The target is a DUF2344 domain-containing protein from Clostridia, possibly a single domain of it.

Target sequence: MRFRIKYRKGGWTVYLGHLEMLRLWQRAMRRAGLPLAYSRGFNPHPRLSFGPALAVGIEGLAEYLDVELAHPLSDEEIKERLGAELPVGLELILVLSVPEGAPALTSVINAAAYRVSWDEPKDAETIRERVSALLAAPVIEVVRSSKEGTGVKDIRPGVYRLDVLDNGFLDMLLECSAKGVVRPEEVLQALALEGTYRLTRTGLFIRQNGRLLTPEEFVEPPSPARGRHRSAVTRR

Starting binder: QEITFKEMFEEFKKLNPKQRIIFIEPAKEFLQYFIEEREDDDEDPEEFLKEFLRVFKRFIKFIKKKQRRK

In silico complex, binder last:
């Protein structure tokens, strides 16, 4: 019995890394009395699976994890019990059952949306000019470091959309898959934009065949009475 | 690397007044979380304290790093 949990990560929890988040979720699920399923082998552990890692310091508005339970509970009971045990800064958005055999979050998520919120006012037209020039470039090279040395990566194929808001805030849709990740900081460096800002990851998606699906839409059958491509108003 | 109270306090002392204001609200919420988690009887209290100090020091360093990039 596998369930997908969508949640917000904000406030003080923005400073928790992956290991602390894993422990926090396990503590919360234990306090909620959830009948967790455990892995087999020498060191059994609860069967939790997260979406793509979220860097410390980035707020998440639509983060995901999957949990396996040994006994069935309703989506509503899981949400109620677990929601009551979360600290300030974590908020459950939804819980849904996931079909048996559905692929893991990290195997299907391939795009991430971000917002750059400047701490000081910015000239939106200057940012639009730089964004237009960057999107027109056939190549965007960034320097990446590893233990084996420094390399150059062309991130242009993974920059899907850049939208500049009237107040100069910047929305990005970037590659975020097992094959490759484009970091919002790399895009900002390529734009040569200065200043202090906050980063928010506003969504995680499965981008395929001209469609952009949320992880919950990906596992739910579409309804003819509802628009499944736009879970929020993203075009205007 | 093991984190001590002395190391944490030295990092805190390096914050300027604006950084200390930014620090207060998340630090309050972080401390509240650890108070509420005291009821987990199976968890080693010393390892729990080390987790607290690690996150706290990381938070201070993150605030300092953000100002340096300004």
């Amino acid at each position: 019995m596998r369930f997908r949990i969508k949640y917000r990560k904000g406030g003080w929890t923005v400073y928790l890394g992956h290991l602390e988040m894993l422990r926090l979720w396990q503590r919360a699920m234990r306090r909620a009395g959830l009948p967790l399923a455990y892995s087999r082998g020498f060191n059994p552990h609860p069967r939790l699976s997260f979406g793509p890692a979220l860097a410390v310091g980035i707020e998440g508005l639509a983060e995901y994890l999957d949990v396996e339970l040994a006994h069935p509970l309703s989506d509503e009971e899981i949400k109620e019990r677990l929601g009551a045990e979360l600290p300030v800064g974590l908020e459950l958005i939804l819980v849904l059952s996931v079909p048996e055999g559905a692929p893991a979050l990290t195997s299907v998520i391939n795009a991430a949306a971000y917002r750059v919120s400047w701490d000081e006012p910015k000239d939106a037209e200057t940012i639009r000019e730089r964004v237009s020039a960057l999107l027109a470039a056939p190549v965007i090279e960034v320097v990446r470091s590893s233990k084996e040395g420094t390399g150059v990566k062309d991130i242009r194929p993974g920059v899907y959309r850049l939208d500049v808001l009237d107040n100069g805030f910047l929305d990005m849709l970037l590659e975020c898959s097992a094959k490759g990740v484009v970091r919002p900081e790399e895009v900002l460096q390529a734009l040569a934009l200065e200043g202090t800002y906050r980063l928010t990851r506003t969504g995680l998606f499965i981008r395929q065949n001209g469609r952009l699906l949320t992880p919950e839409e990906f596992v739910e059958p579409p309804s003819p009475a509802r628009g499944r491509h736009r879970s929020a108003v993203t075009r205007r | 690397q093991e984190i001590t109270f002395k190391e944490m306090f030295e990092e805190f002392k390096k914050l300027n007044p604006k950084q200390r204001i930014i620090f207060i609200e998340p630090a309050k919420e972080f401390l509240q979380y650890f108070i509420e988690e005291r009821e987990d009887d199976d968890e080693d209290p010393e390892e729990f304290l080390k987790e607290f100090l690690r996150v706290f020091k990381r938070f201070i360093k993150f605030i300092k790093k953000k100002q340096r990039r300004k």

The site combines an aromatic patch, formed by target Trp12 and Tyr15, with a charged helical surface bearing Glu20, Arg23, Arg27, Arg30 and Arg31. The 70-residue minibinder meets it with helices 2 and 3 and their connecting loop. All structures and binding outcomes here are predictions, untested by experiment. Each step mutates the baseline, the best binder so far.

## Step 1

Glu29→Tyr in helix 2 and Glu43→Gln in the loop are computed to be unfavorable, so the baseline stands. Glu29 rested against target Trp12, while Glu43 paired with target Arg27. Losing that salt bridge may matter, but the variant cannot be placed reliably.

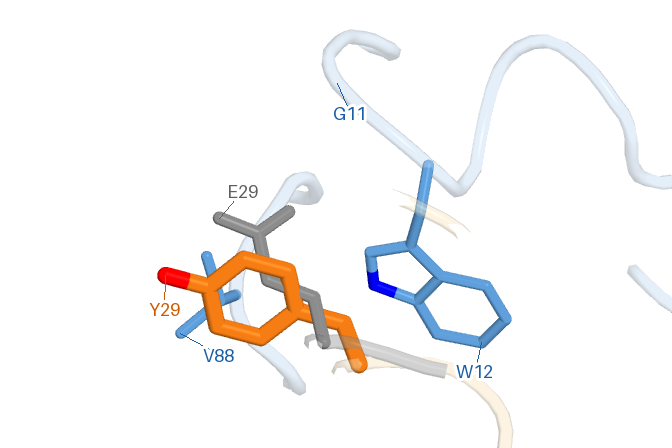
Glu29→Tyr, with the old side chain gray, the new one orange, and target Gly11, Trp12 and Val88 blue. Throughout, dashed lines are the polar contacts of just the one model drawn; the text follows the consensus of the predictions, so the two can differ.

## Step 2

Glu37→Arg, Arg58→Tyr and Phe62→Leu underperform in silico and are dropped. They remove salt bridges to target Arg31 and Glu20, plus a ring lying against target Tyr15. No dependable pose emerges, though arginine at 37 plausibly repels the target's arginines.

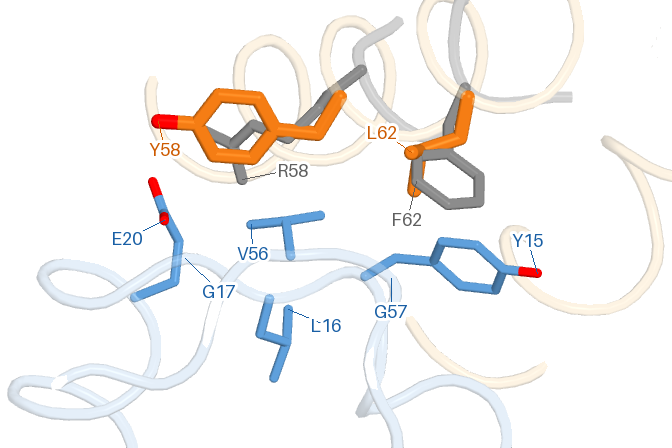
Arg58→Tyr and Phe62→Leu beside target Tyr15, Glu20, Val56 and Gly57.

## Step 3

Glu37→Gly, Arg54→Tyr, Arg58→Ala and Phe62→Lys are expected to reduce affinity and are discarded. Removing the positive charge at 54, near target Arg23, apparently cannot offset losing the same salt bridges and ring. Glycine may also loosen helix 2, but the binding geometry is uncertain.

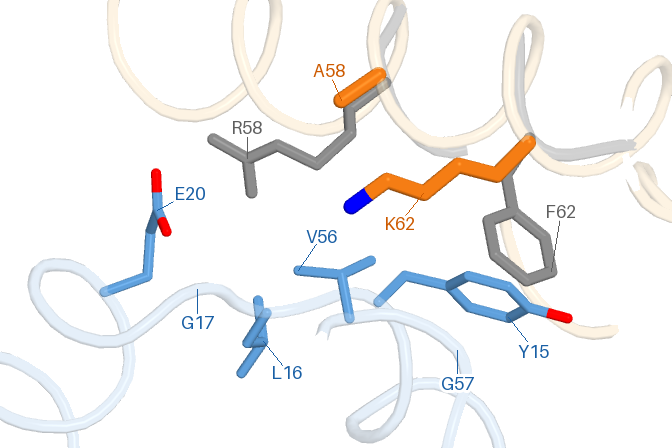
Phe62→Lys and Arg58→Ala, overlaid on the baseline's pose, near target Tyr15, Glu20 and Val56.

## Step 4

With Asp40→Asn and Phe59→Ile, the modelled interface improves, giving a new baseline. Position 40 gives up its salt bridge to target Arg30, while Ile59 in helix 3 preserves the contact with target Tyr15. The smaller, branched side chain may fit that ring better, although neither mutation is tested alone.

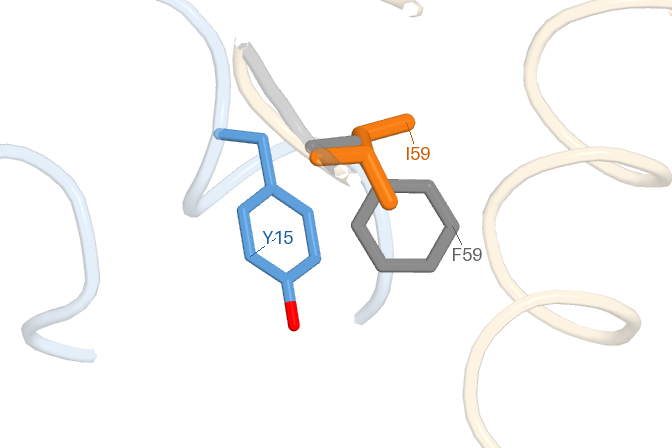
Phe59→Ile next to target Tyr15.

## Step 5

The variant carrying Pro26→Asp and Arg54→Lys is expected to be a weaker binder and is set aside. Asp26 gains a hydrogen bond to target Tyr15 but loses proline's contact with target Trp12. Lys54 keeps the salt bridge to target Glu20. A carboxylate at 26 may be a poor exchange for nonpolar packing against both rings.

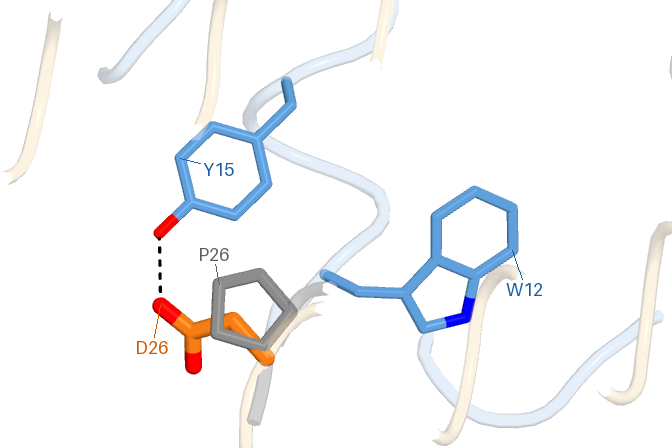
Pro26→Asp with target Trp12 and Tyr15.

## Step 6

Phe30→Val with Glu51→Asp leaves predicted affinity about level, and the baseline stays. Val30 still touches target Trp12, suggesting that a ring is dispensable here. The shorter Asp51 holds its salt bridge to target Arg23, loses the one to Arg27, and sits near the target's like-charged Glu20.

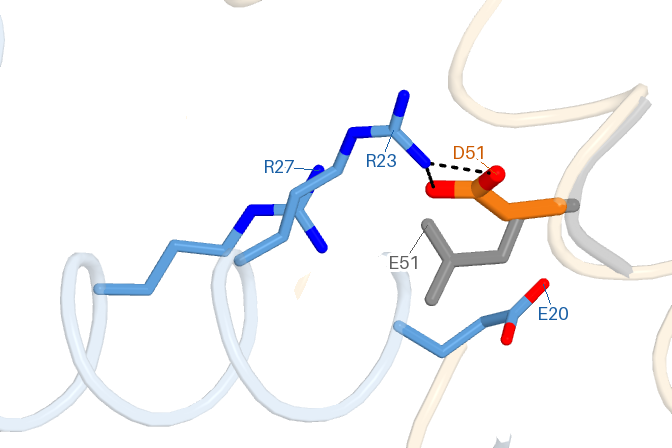
Glu51→Asp among target Glu20, Arg23 and Arg27.

## Step 7

Tyr33→Ser and Glu37→His, both in helix 2, are computed to be unfavorable and are not kept. Tyr33 lay against target Trp12, Leu24 and Pro87 and hydrogen-bonded to Arg27, while Glu37 paired with target Arg31. The new contacts are unresolved, but serine is probably too short to substitute, and histidine lacks the negative charge.

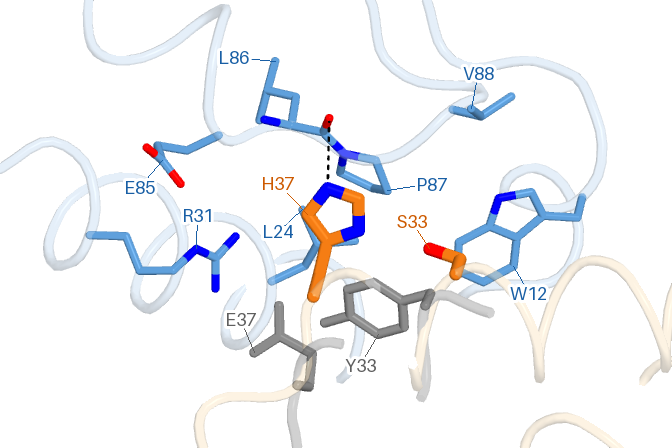
Tyr33→Ser and Glu37→His facing target Trp12, Leu24, Arg31 and Pro87.

## Step 8

In helix 3, Ile59→Trp and Arg69→Ser underperform in silico, leaving the baseline unchanged. Ile59 contacted target Tyr15, whereas Arg69 only grazed target Thr196. Crowding by the bulky indole is plausible, though there is no trustworthy pose to confirm it.

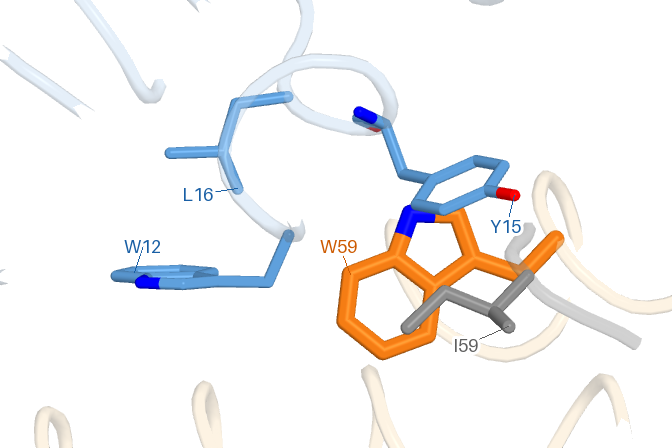
Ile59→Trp near target Trp12, Tyr15 and Leu16.

## Step 9

Phe30→Ala and Arg58→Asn are expected to enhance affinity greatly, and both enter the baseline. Ala30 still meets target Trp12. Asn58 forfeits the salt bridge to target Glu20, but keeps the hydrogen bond to the backbone of target Tyr15 and now also packs against that residue. Elsewhere, binder Lys66 pairs with target Asp119. Smaller side chains may let the helices settle better around the aromatic patch.

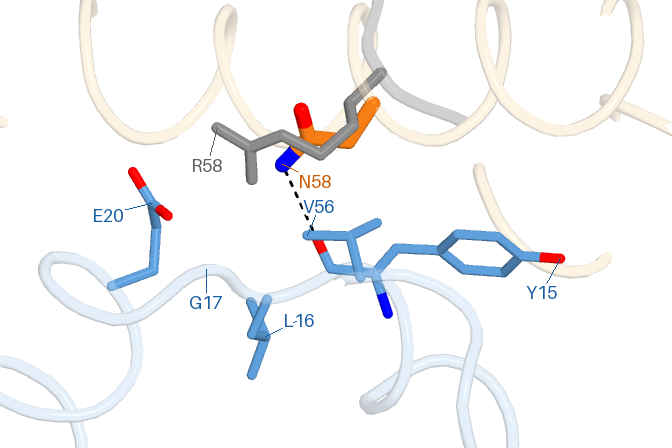
Arg58→Asn beside target Tyr15, Glu20 and Val56.

## Step 10

Glu29→Pro, Glu43→Asp and Phe62→Asp are computed to be favorable and are carried forward. Pro29 stays against target Trp12, and Asp43 forms salt bridges to target Arg23 as well as Arg27. Asp62 loses contact with target Gly57 but adds a hydrogen bond to target Tyr15. The added polar contacts may help, though individual contributions cannot be separated.

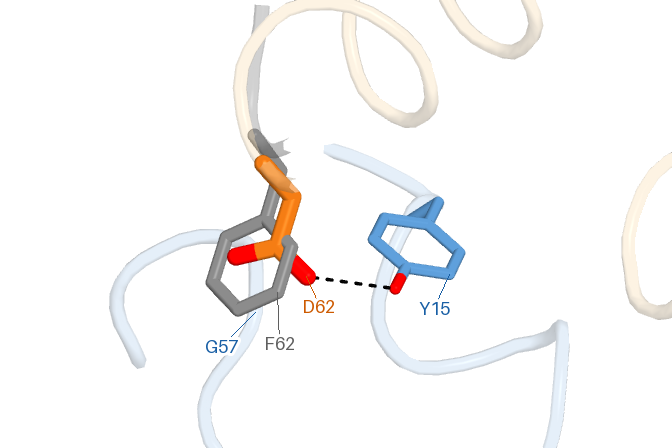
Phe62→Asp with target Tyr15 and Gly57.

## Step 11

The modelled interface deteriorates with Phe34→Trp and Val55→Leu, so neither is retained. Trp34 makes no persistent contact, where phenylalanine brushed target Leu16. Leu55 reaches target Tyr15 and Leu16 in addition to Trp12. Despite that wider reach, the extra bulk may disturb how the helices sit.

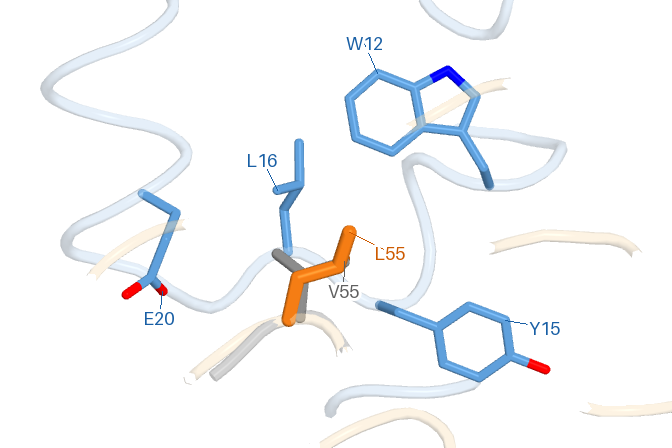
Val55→Leu among target Trp12, Tyr15, Leu16 and Glu20.

## Step 12

Pro29→Leu and Phe34→Leu yield what is expected to be a much weaker binder, and the baseline holds. Leu29 still touches target Trp12, Leu34 has no stable target partner, and binder Val55 loses its contact with target Trp12. These shifts hardly explain so large a drop; proline may have been shaping helix 2.

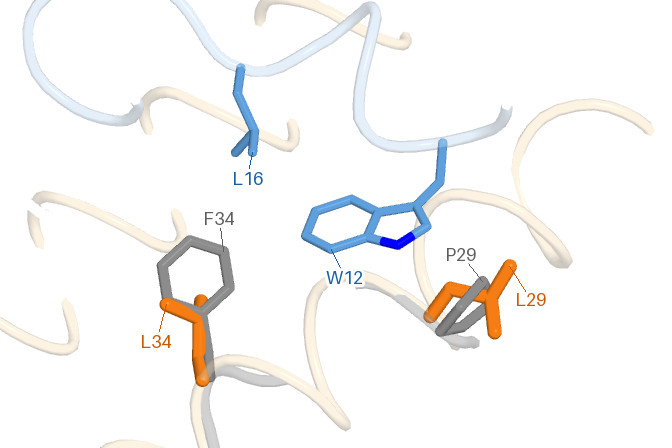
Pro29→Leu and Phe34→Leu near target Trp12 and Leu16.

## Step 13

Together, Pro26→Tyr, Phe34→Tyr, Pro45→Arg and Phe48→Leu outperform the baseline in silico and are adopted. Tyr26 covers target Gly11 along with Trp12 and Tyr15, and Tyr34 now reaches target Trp12. Position 45 remains without a lasting contact, while Leu48 only skims target Arg27, which phenylalanine leaned on. Fuller enclosure of the aromatic patch is a plausible, unisolated cause.

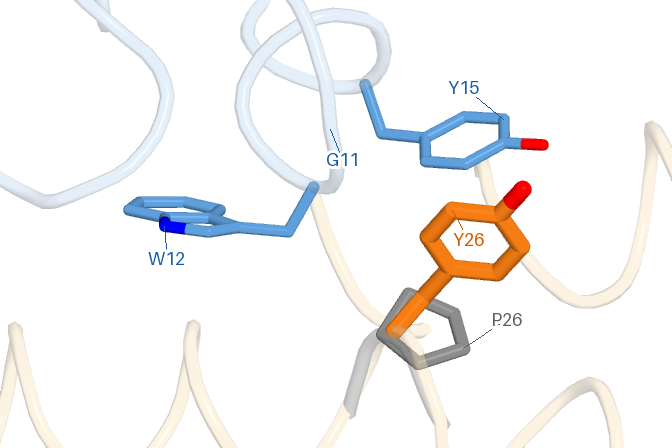
Pro26→Tyr beside target Gly11, Trp12 and Tyr15.

## Step 14

Asp41→Gly in the loop and Phe56→Leu in helix 3 are expected to enhance affinity and join the baseline. Neither position engages the target consistently, before or after, and binder Glu37 loses a salt bridge to target Arg27. The contacts do not explain the gain, which might reflect loop geometry or internal packing.

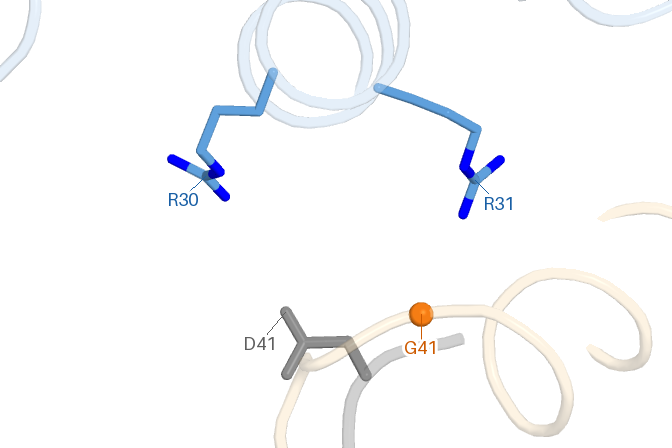
Asp41→Gly with target Arg30 and Arg31.

## Step 15

Ile21→Arg and Lys28→Ile are computed to be roughly neutral and are not adopted. Both helix 2 positions lack sustained target contact with either side chain, which may explain their tolerance.

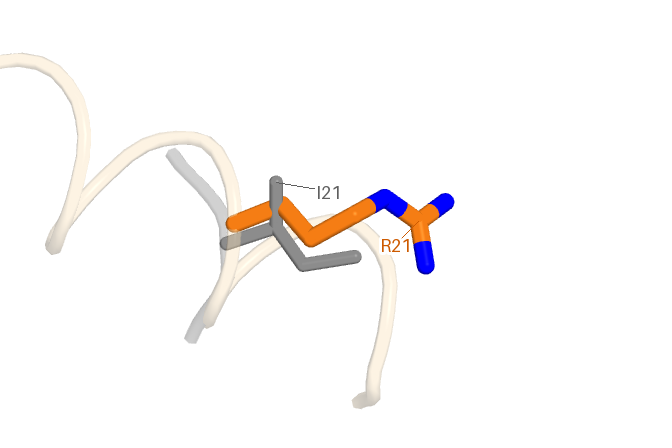
Ile21→Arg, with no target residue near enough to draw.

## Step 16

With Asn58→Asp and Ile59→Phe, the modelled interface deteriorates sharply, and both are rejected. Asp58 loses the backbone hydrogen bond to target Tyr15 and only grazes that residue and target Val56. Phe59 still touches target Tyr15, but binder Arg69 lets go of target Tyr197. Unlike arginine and asparagine, aspartate has no side-chain hydrogen-bond donor, which may explain the loss, although the bulkier Phe59 could contribute.

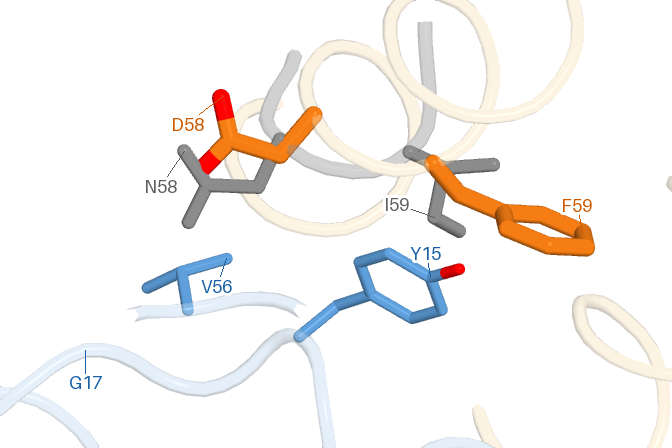
Asn58→Asp and Ile59→Phe near target Tyr15, Gly17 and Val56.

## The resulting design

The best design comes from step 14 and is expected to be a far stronger binder than the start. It accumulates the mutations of steps 4, 9, 10, 13 and 14.

Final binder: QEITFKEMFEEFKKLNPKQRIIFIEYAKPALQYYIEERENGDDDREELLKEFLRVLKNIIKDIKKKQRRK

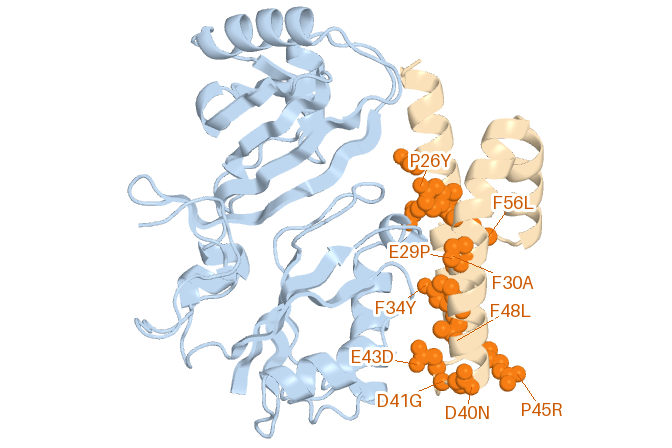
The final complex, with the target pale blue, the binder pale orange, and side chains differing from the start as orange spheres.

## What this target wants

The predictions favor a close fit around target Trp12 and Tyr15, though each preference rests on mutations made in groups. Binder Tyr26, Tyr33 and Tyr34 surround the tryptophan, alongside compact Pro29, Ala30 and Val55. Against the target's tyrosine, the favored binder offers a neutral hydrogen-bond donor at 58, a medium aliphatic side chain at 59 and a hydrogen-bonding aspartate at 62.

On the charged surface, the models favor acids at binder positions 37, 43 and 51 facing the target's arginines, with binder Arg54 pairing with target Glu20.

They disfavor combinations that remove the acid at binder position 37 or 43, shrink Tyr33, replace Pro29 with leucine, put aspartate at 26 or 58, or add bulk at 55 or 59.